Researcher: A proline in a surface loop marks this site on the target, a PPC domain-containing protein from unclassified Bacillota. The binder is an 83-residue minibinder.

Target: MSTYRYLEGAVPVVLHVEAGKDIAEELGRFFTEGDYKEIIILGCAGSLERAVANYPKDMSLPPVVEHVVMEGAYEVCTINGNVTWEEGKPKVHIHGSFAEKGTKVYGGAIGKGTRTFKSADFFLLAYK

Starting binder: NREFVEAVKKVLAALKAGDESHEAYQRLSKMTELLQEEKKKDPEAAKVAEVITANVDPSQDDQPSDSAKAAIIKALESYLKAN

This is the structural model for those sequences.
């Protein structure tokens, strides 16, 4: 059965991430420094020089998770997810897609080590 | 299975060291791949499979939480004591 929750008092934010930054680290830093309860990540526009993606290989249980590291110039198509507290630490949960040369699209769960090329803007809803 | 036992040792060492490198992820992936057959033959491996299934969700996490890692470590240690 589907469930829902309202995000009371959420404020829209645009977070500008500079060149050469790990996006999970920057989202986590913004989250912790702002002492938010949760941040919703609605989207992203930017470019990457390194992308880390995870995905299940198939439908097996326990899942066999592929971890892929790609170096190159990529344009972000989507990055969405949230940041919450898990055991006293920021839990950055983001999925996304990114394009190489405008023709090949890769994606999955976006992992630590994903790094901006020129910059990225993240479109957020943040609340306490 | 000796190959699976060695895979378990590598993953256990990586988890205890807090190793979050690409190579550490590959060790976990390899162990989990071998586990698909081992869980059918060995009840101790089936216990490992249950713990990993409960604590690894690729749609939710890039890396397991601290408590999930601890549960996996405990399960792998128990497996090695039995094998």
């Amino acid at each position: 059965m589907s469930t829902y929750r309202y995000l009371e008092g959420a404020v829209p934010v645009v977070l500008h991430v500079e060149a050469g930054k790990d996006i999970a680290e920057e989202l986590g830093r913004f989250f912790t420094e702002g002492d938010y309860k949760e941040i919703i990540i609605l989207g992203c526009a930017g470019s990457l020089e390194r992308a880390v993606a995870n995905y299940p290989k198939d439908m097996s249980l326990p899942p066999v998770v592929e971890h892929v590291v790609m170096e190159g110039a990529y344009e972000v198509c989507t990055i969405n997810g949230n940041v919450t507290w898990e055991e006293g630490k920021p839990k950055v949960h983001i999925h996304g897609s990114f394009a190489e040369k405008g023709t090949k699209v890769y994606g999955g769960a976006i992992g630590k080590g994903t790094r901006t090329f020129k910059s990225a803007d993240f479109f957020l809803l943040a609340y306490k | 299975n000796r190959e699976f036992v060695e895979a378990v040792k590598k993953v256990l060492a990586a988890l205890k060291a807090g190793d979050e490198s690409h190579e550490a992820y590959q060790r976990l992936s390899k162990m989990t791949e071998l586990l698909q057959e081992e869980k059918k033959k060995d009840p101790e491996a089936a216990k490992v499979a249950e713990v990993i299934t409960a604590n690894v969700d690729p749609s939710q996490d890039d890396q397991p939480s601290d408590s999930a890692k601890a549960a996996i470590i405990k399960a792998l240690e128990s497996y090695l004591k039995a094998n």

Modeller: That is target P62. Every structure here is predicted, and every verdict on binding is computed from those structures, not measured. Each candidate is compared with the template, the best design so far.

Researcher: Binder S29, in helix 2, hydrogen-bonds to the backbone of target V65. By your estimate, does S to P at position 29 strengthen, weaken or preserve binding?

Modeller: Weakens it greatly, by this estimate, and no reliable bound structure emerges. Proline lacks the hydroxyl and probably distorts the helix.

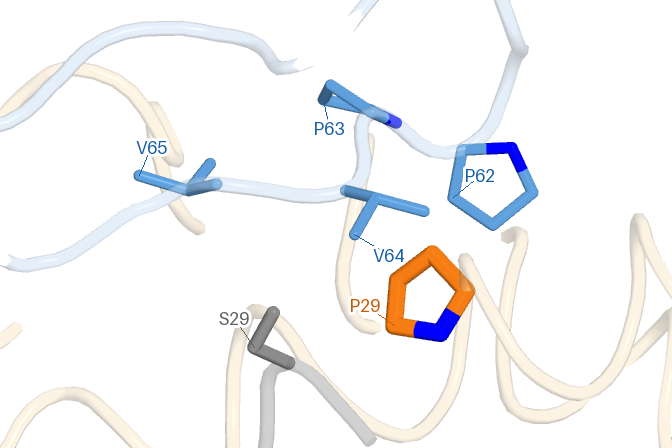
S to P at position 29, overlaid near target P62 to V65, with the old side chain gray, the new orange and the target blue. Dashes in these pictures mark polar contacts in a single prediction; the description keeps to bonds found in a majority of the models.

Researcher: Binder T53, in helix 3, rests on target L61 and P62. What's T to W at position 53 likely to do to binding?

Modeller: Likely diminish it. Tryptophan also reaches target P63, but binder A49 loses target P62, suggesting that the bulk displaces neighbours.

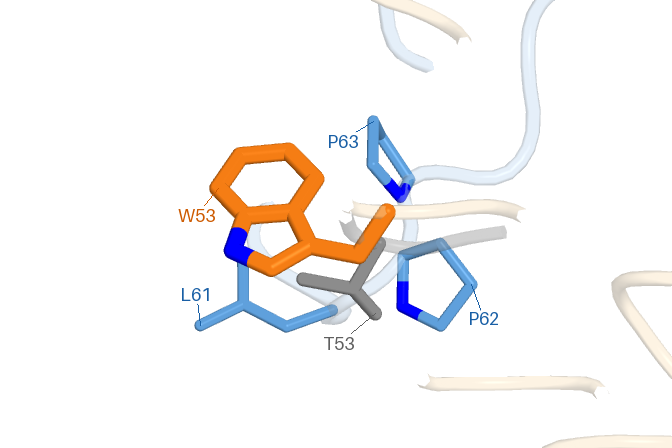
T to W at position 53, with target L61, P62 and P63.

Researcher: Binder loop residue D61 pairs with target K91 but sits near acidic target E86. What does D to A at position 61 do to predicted affinity?

Modeller: Nothing meaningful. Alanine meets target N54, A109 and I110, with a backbone hydrogen bond to N54. Losing both an attraction and a repulsion may even out.

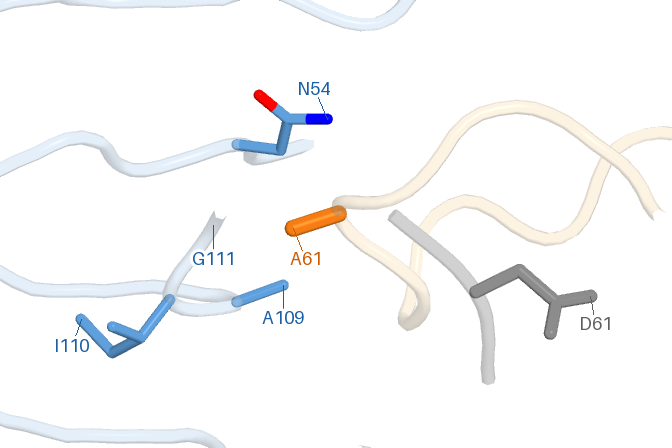
D to A at position 61, overlaid near target N54, A109 and I110.

Researcher: In helix 2, binder H22 hydrogen-bonds to target H67 and touches V69, while binder Q36 bonds to the target's P62 backbone. Your estimate for H to D at position 22 with Q to R at position 36?

Modeller: Stronger binding, by this estimate, so this becomes the template. Binder D22 forms a salt bridge with target R50. Binder R36 forms one with target D58 and bonds to the target backbone at S60 and P62. Complementary charges plausibly help, though neither swap can be credited alone.

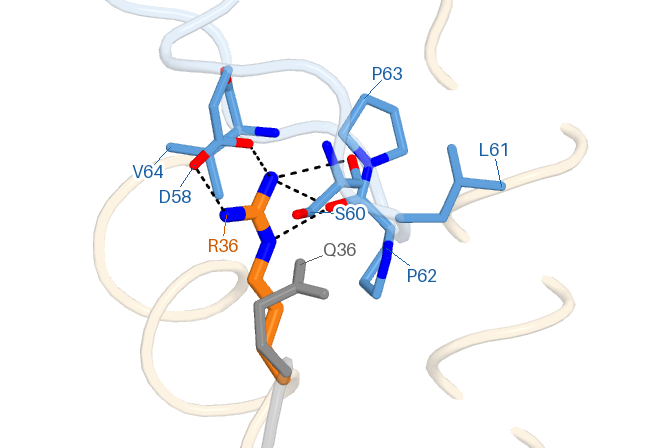
Q to R at position 36, with target D58 and S60 to V64.

Researcher: Binder T32, in helix 2, lies against target P62 and V64. What's T to L at position 32 likely to do?

Modeller: Likely diminish binding sharply. Leucine keeps only target V64, and binder R36 loses target S60. The larger side chain may push the helix out of place.

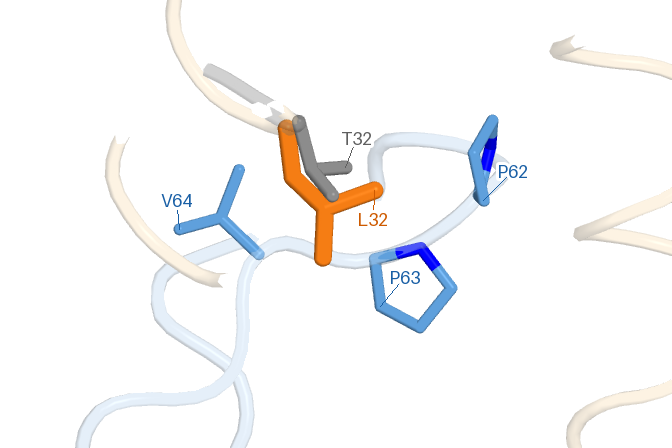
T to L at position 32, with target P62, P63 and V64.

Researcher: Binder loop residue S59 hydrogen-bonds through its backbone to target H93 and H95. What does S to Q at position 59 do to affinity?

Modeller: Predicted affinity holds steady. The bonds persist, presumably because they don't involve the side chain.

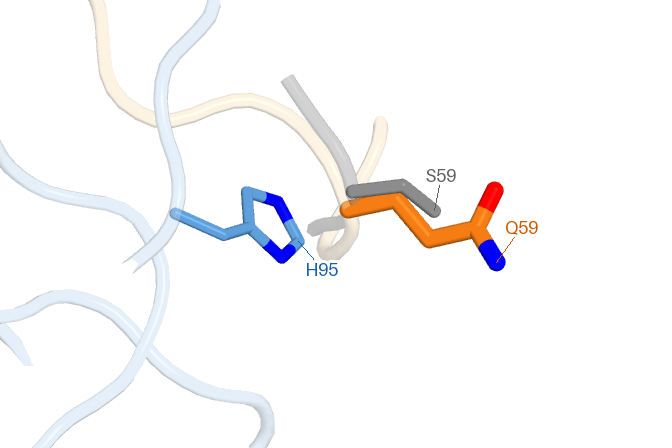
S to Q at position 59, with target H95.

Researcher: Binder P58, in that loop, contacts target P56, P63 and V65. Your estimate for P to M at position 58?

Modeller: It preserves binding, by this estimate. Methionine loses target V65 but keeps the prolines, apparently an adequate nonpolar substitute.

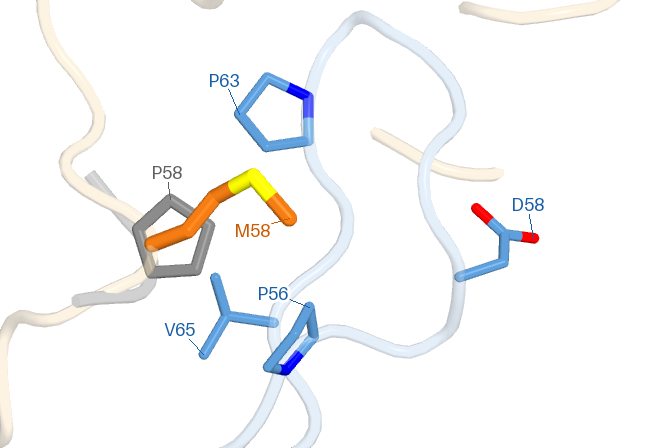
P to M at position 58, with target P56, P63 and V65.

Researcher: Binder loop residue D62 hydrogen-bonds to target H67 and touches G111. What's D to E at position 62 likely to do?

Modeller: Likely nothing. Glutamate bonds instead to target N54 and the K112 backbone, seemingly an even trade with the charge unchanged.

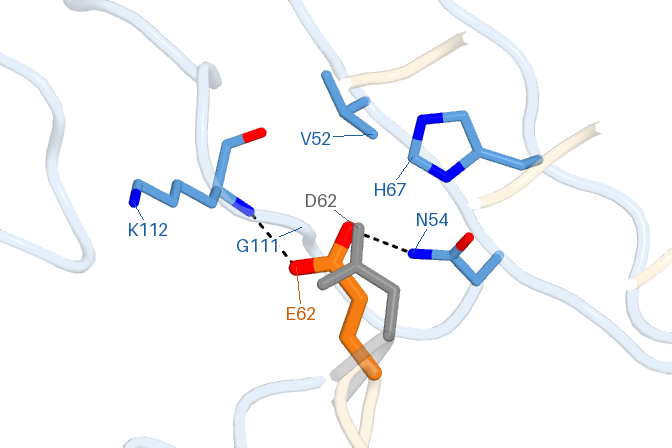
D to E at position 62, with target N54, H67, G111 and K112.

Researcher: Back to binder P58, on target P56, P63 and V65. What does P to S at position 58 do to predicted affinity?

Modeller: Nothing meaningful. Serine keeps only target P56, so the other contacts seem dispensable.

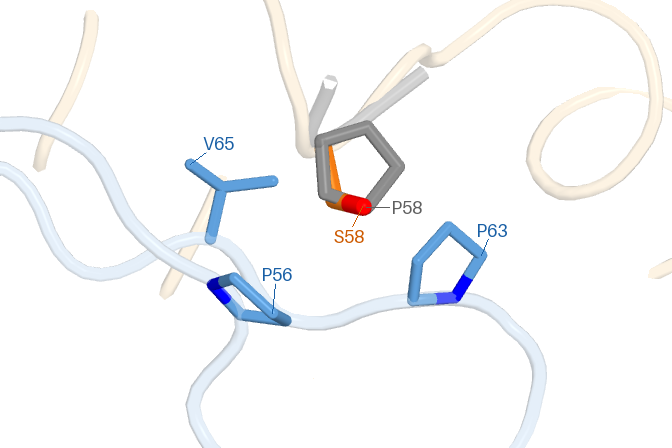
P to S at position 58, with target P56, P63 and V65.

Researcher: Binder D62 still meets target H67 and G111. How do you estimate D to N at position 62?

Modeller: It strengthens predicted binding and joins the template. Asparagine only grazes target N54 and I110 to K112, so contacts don't explain the gain. Shedding a charge that is costly to partly bury might.

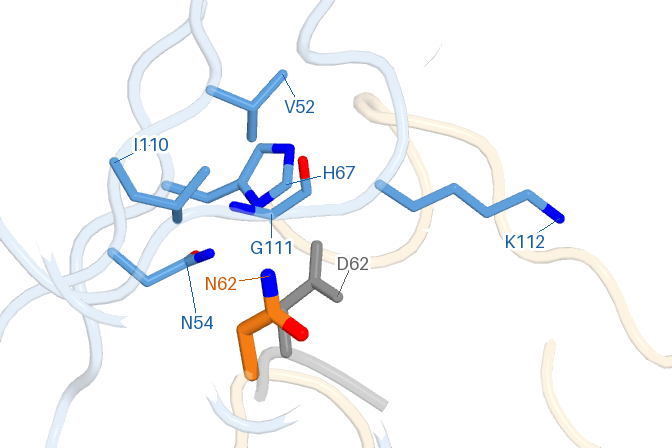
D to N at position 62, with target N54, H67 and I110 to K112.

Researcher: Binder S59 has its backbone bonds to target H93 and H95. What's S to D at position 59 likely to do?

Modeller: Likely nothing. Those bonds survive again, suggesting a tolerant position.

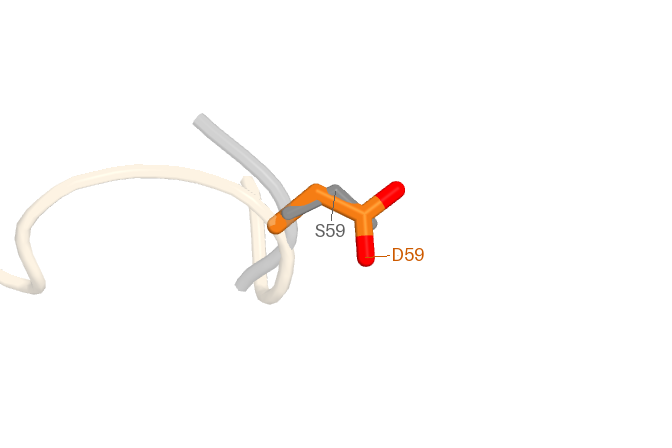
S to D at position 59, with no target residue near enough to draw.

Researcher: In helix 2, binder Y25 leans on target H67, and binder E33 pairs with target K57. What do Y to E at position 25 and E to S at position 33 do to affinity?

Modeller: Predicted affinity holds steady. Binder E25 still touches target H67, while binder S33 only brushes target K57 and V64. The salt bridge looks expendable, unless the swaps offset each other.

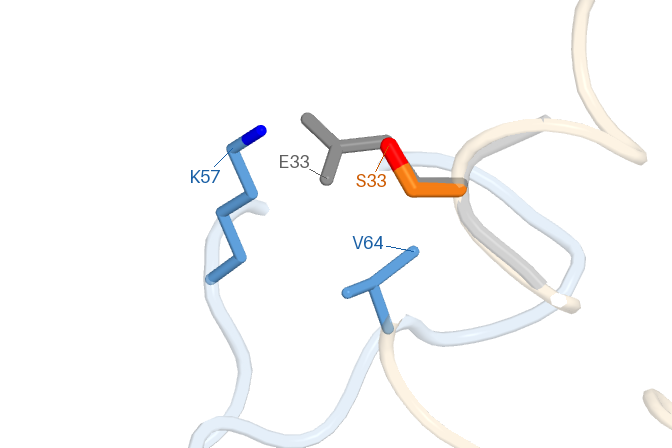
E to S at position 33, with target K57 and V64.

Researcher: Binder S29 bonds to the target's V65 backbone, and binder T32 sits on target P62 and V64. Your estimate for S to L at position 29 with T to N at position 32?

Modeller: Much weaker binding, by this estimate, with no dependable placement of the binder. Crowding and a lost hydrogen bond are plausible causes, but the swaps can't be separated.

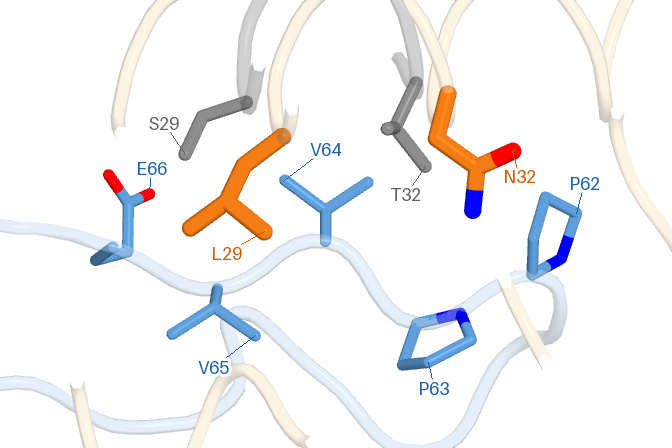
S to L at position 29 and T to N at position 32, overlaid near target P62 to E66.

Researcher: Binder A49, in helix 3, touches target P62, and binder N62 skims target N54 and I110 to K112. What are A to Q at position 49 and N to D at position 62 likely to do?

Modeller: Likely diminish binding sharply. Binder Q49 still touches target P62, and binder D62 shifts to target K91. Restoring the aspartate undoes an earlier gain, and glutamine may add crowding.

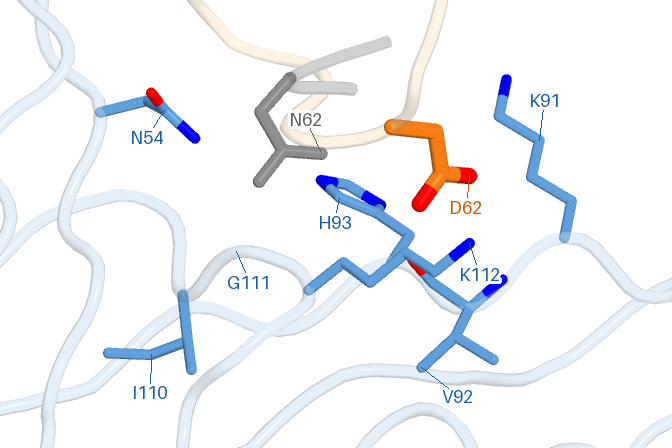
N to D at position 62, with target N54, K91 and I110 to K112.

Researcher: Binder L35, in helix 2, contacts target P62, while binder R36 holds target D58, S60, P62 and V64. What do L to A at position 35 and R to N at position 36 do to predicted affinity?

Modeller: They lower it greatly. Binder A35 makes no lasting contact, and binder N36 keeps only target P62. Lost packing and the lost salt bridge could both contribute.

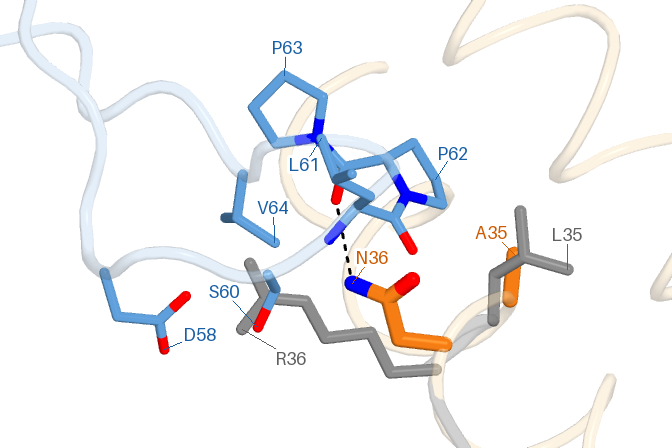
L to A at position 35 and R to N at position 36, with target D58 and S60 to V64.

Researcher: Take binder L35 alone, against target P62. Your estimate for L to V at position 35?

Modeller: It preserves binding, by this estimate. Valine still reaches the proline, so a smaller hydrophobic group seems sufficient.

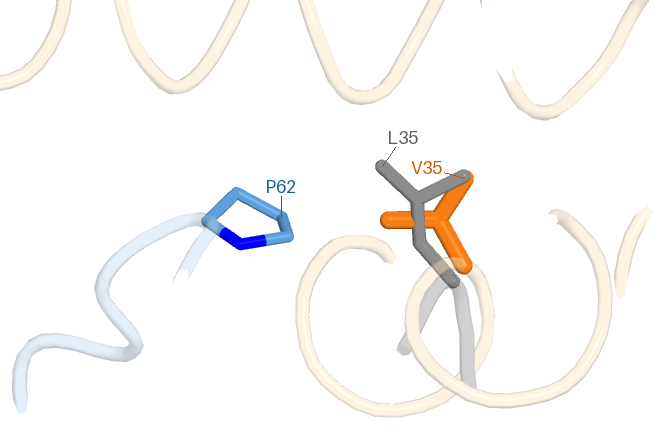
L to V at position 35, with target P62.

Researcher: Binder T53 now rests on target L61. What's T to M at position 53 likely to do?

Modeller: Likely diminish binding. Methionine adds target P62, but binder V56 loses target P63 and binder P58 loses target V65. As with tryptophan, extra size seems to unsettle nearby packing.

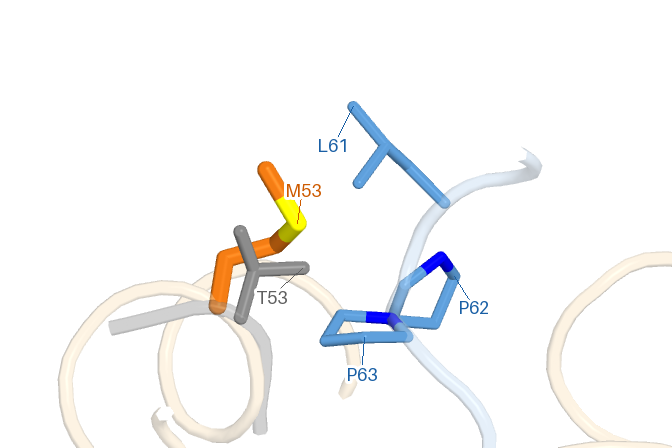
T to M at position 53, with target L61, P62 and P63.

Researcher: Binder P58 remains on target P56, P63 and V65. What does K in its place, P to K at position 58, do to predicted affinity?

Modeller: Lowers it. Lysine finds no stable contact, and binder S59 loses its bond to target H93. Since methionine and serine are tolerated, charge beside this nonpolar patch may be the trouble.

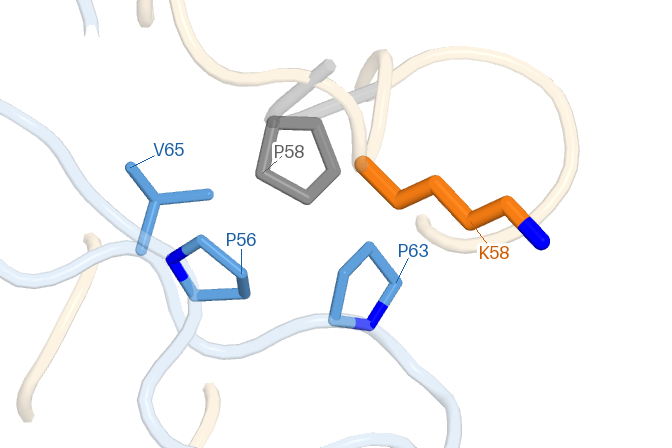
P to K at position 58, with target P56, P63 and V65.

Researcher: Binder D61 has no persistent target contact in this template. Your estimate for D to Y at position 61?

Modeller: It strengthens binding, by this estimate, and is kept. Tyrosine lies against target N54, V65 and H67, and binder Q60 gains a bond to the target's V92 backbone, though binder E20 loses its salt bridge to target K112. Alanine made little difference in an earlier template, so the ring's broad surface probably matters beyond removing the charge.

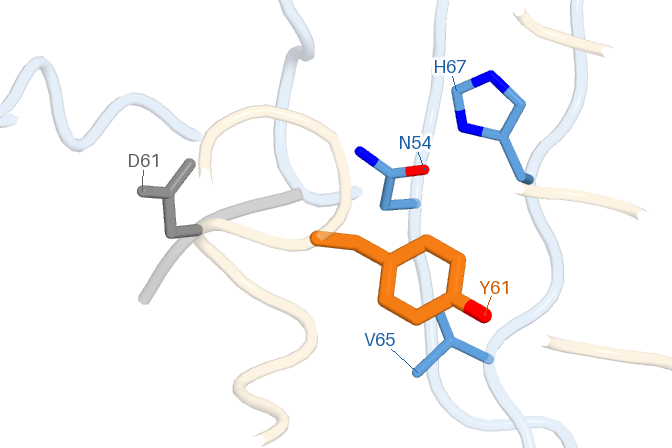
D to Y at position 61, overlaid near target N54, V65 and H67.

Researcher: Which design comes out best?

Modeller: That candidate, carrying binder D22, R36, Y61 and N62. Its modelled interface is confident, and its predicted binding is far better than the starting design's.

Final binder: NREFVEAVKKVLAALKAGDESDEAYQRLSKMTELLREEKKKDPEAAKVAEVITANVDPSQYNQPSDSAKAAIIKALESYLKAN

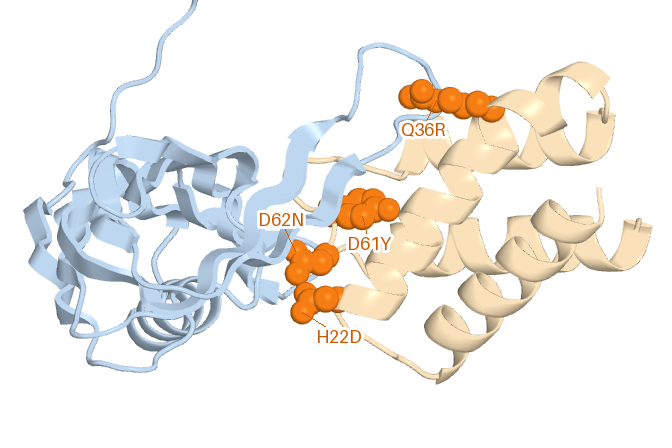
The final complex, with the target pale blue, the binder pale orange and the changed side chains as orange spheres.

Researcher: What does this target want from a binder?

Modeller: The predictions favor a close fit around target P62 and the strand that follows. On the binder, that means small S29, T32 and T53, probably a small residue at 49, and leucine or valine at 35. They favor D22 and R36, as a pair, opposite target R50 and D58. In the binder's loop, they favor an aromatic ring at 61 and a neutral amide at 62, while 59 tolerates change. They disfavor proline at 29, added bulk at 32 or 53, lysine at 58, and shortening 35 and 36 together.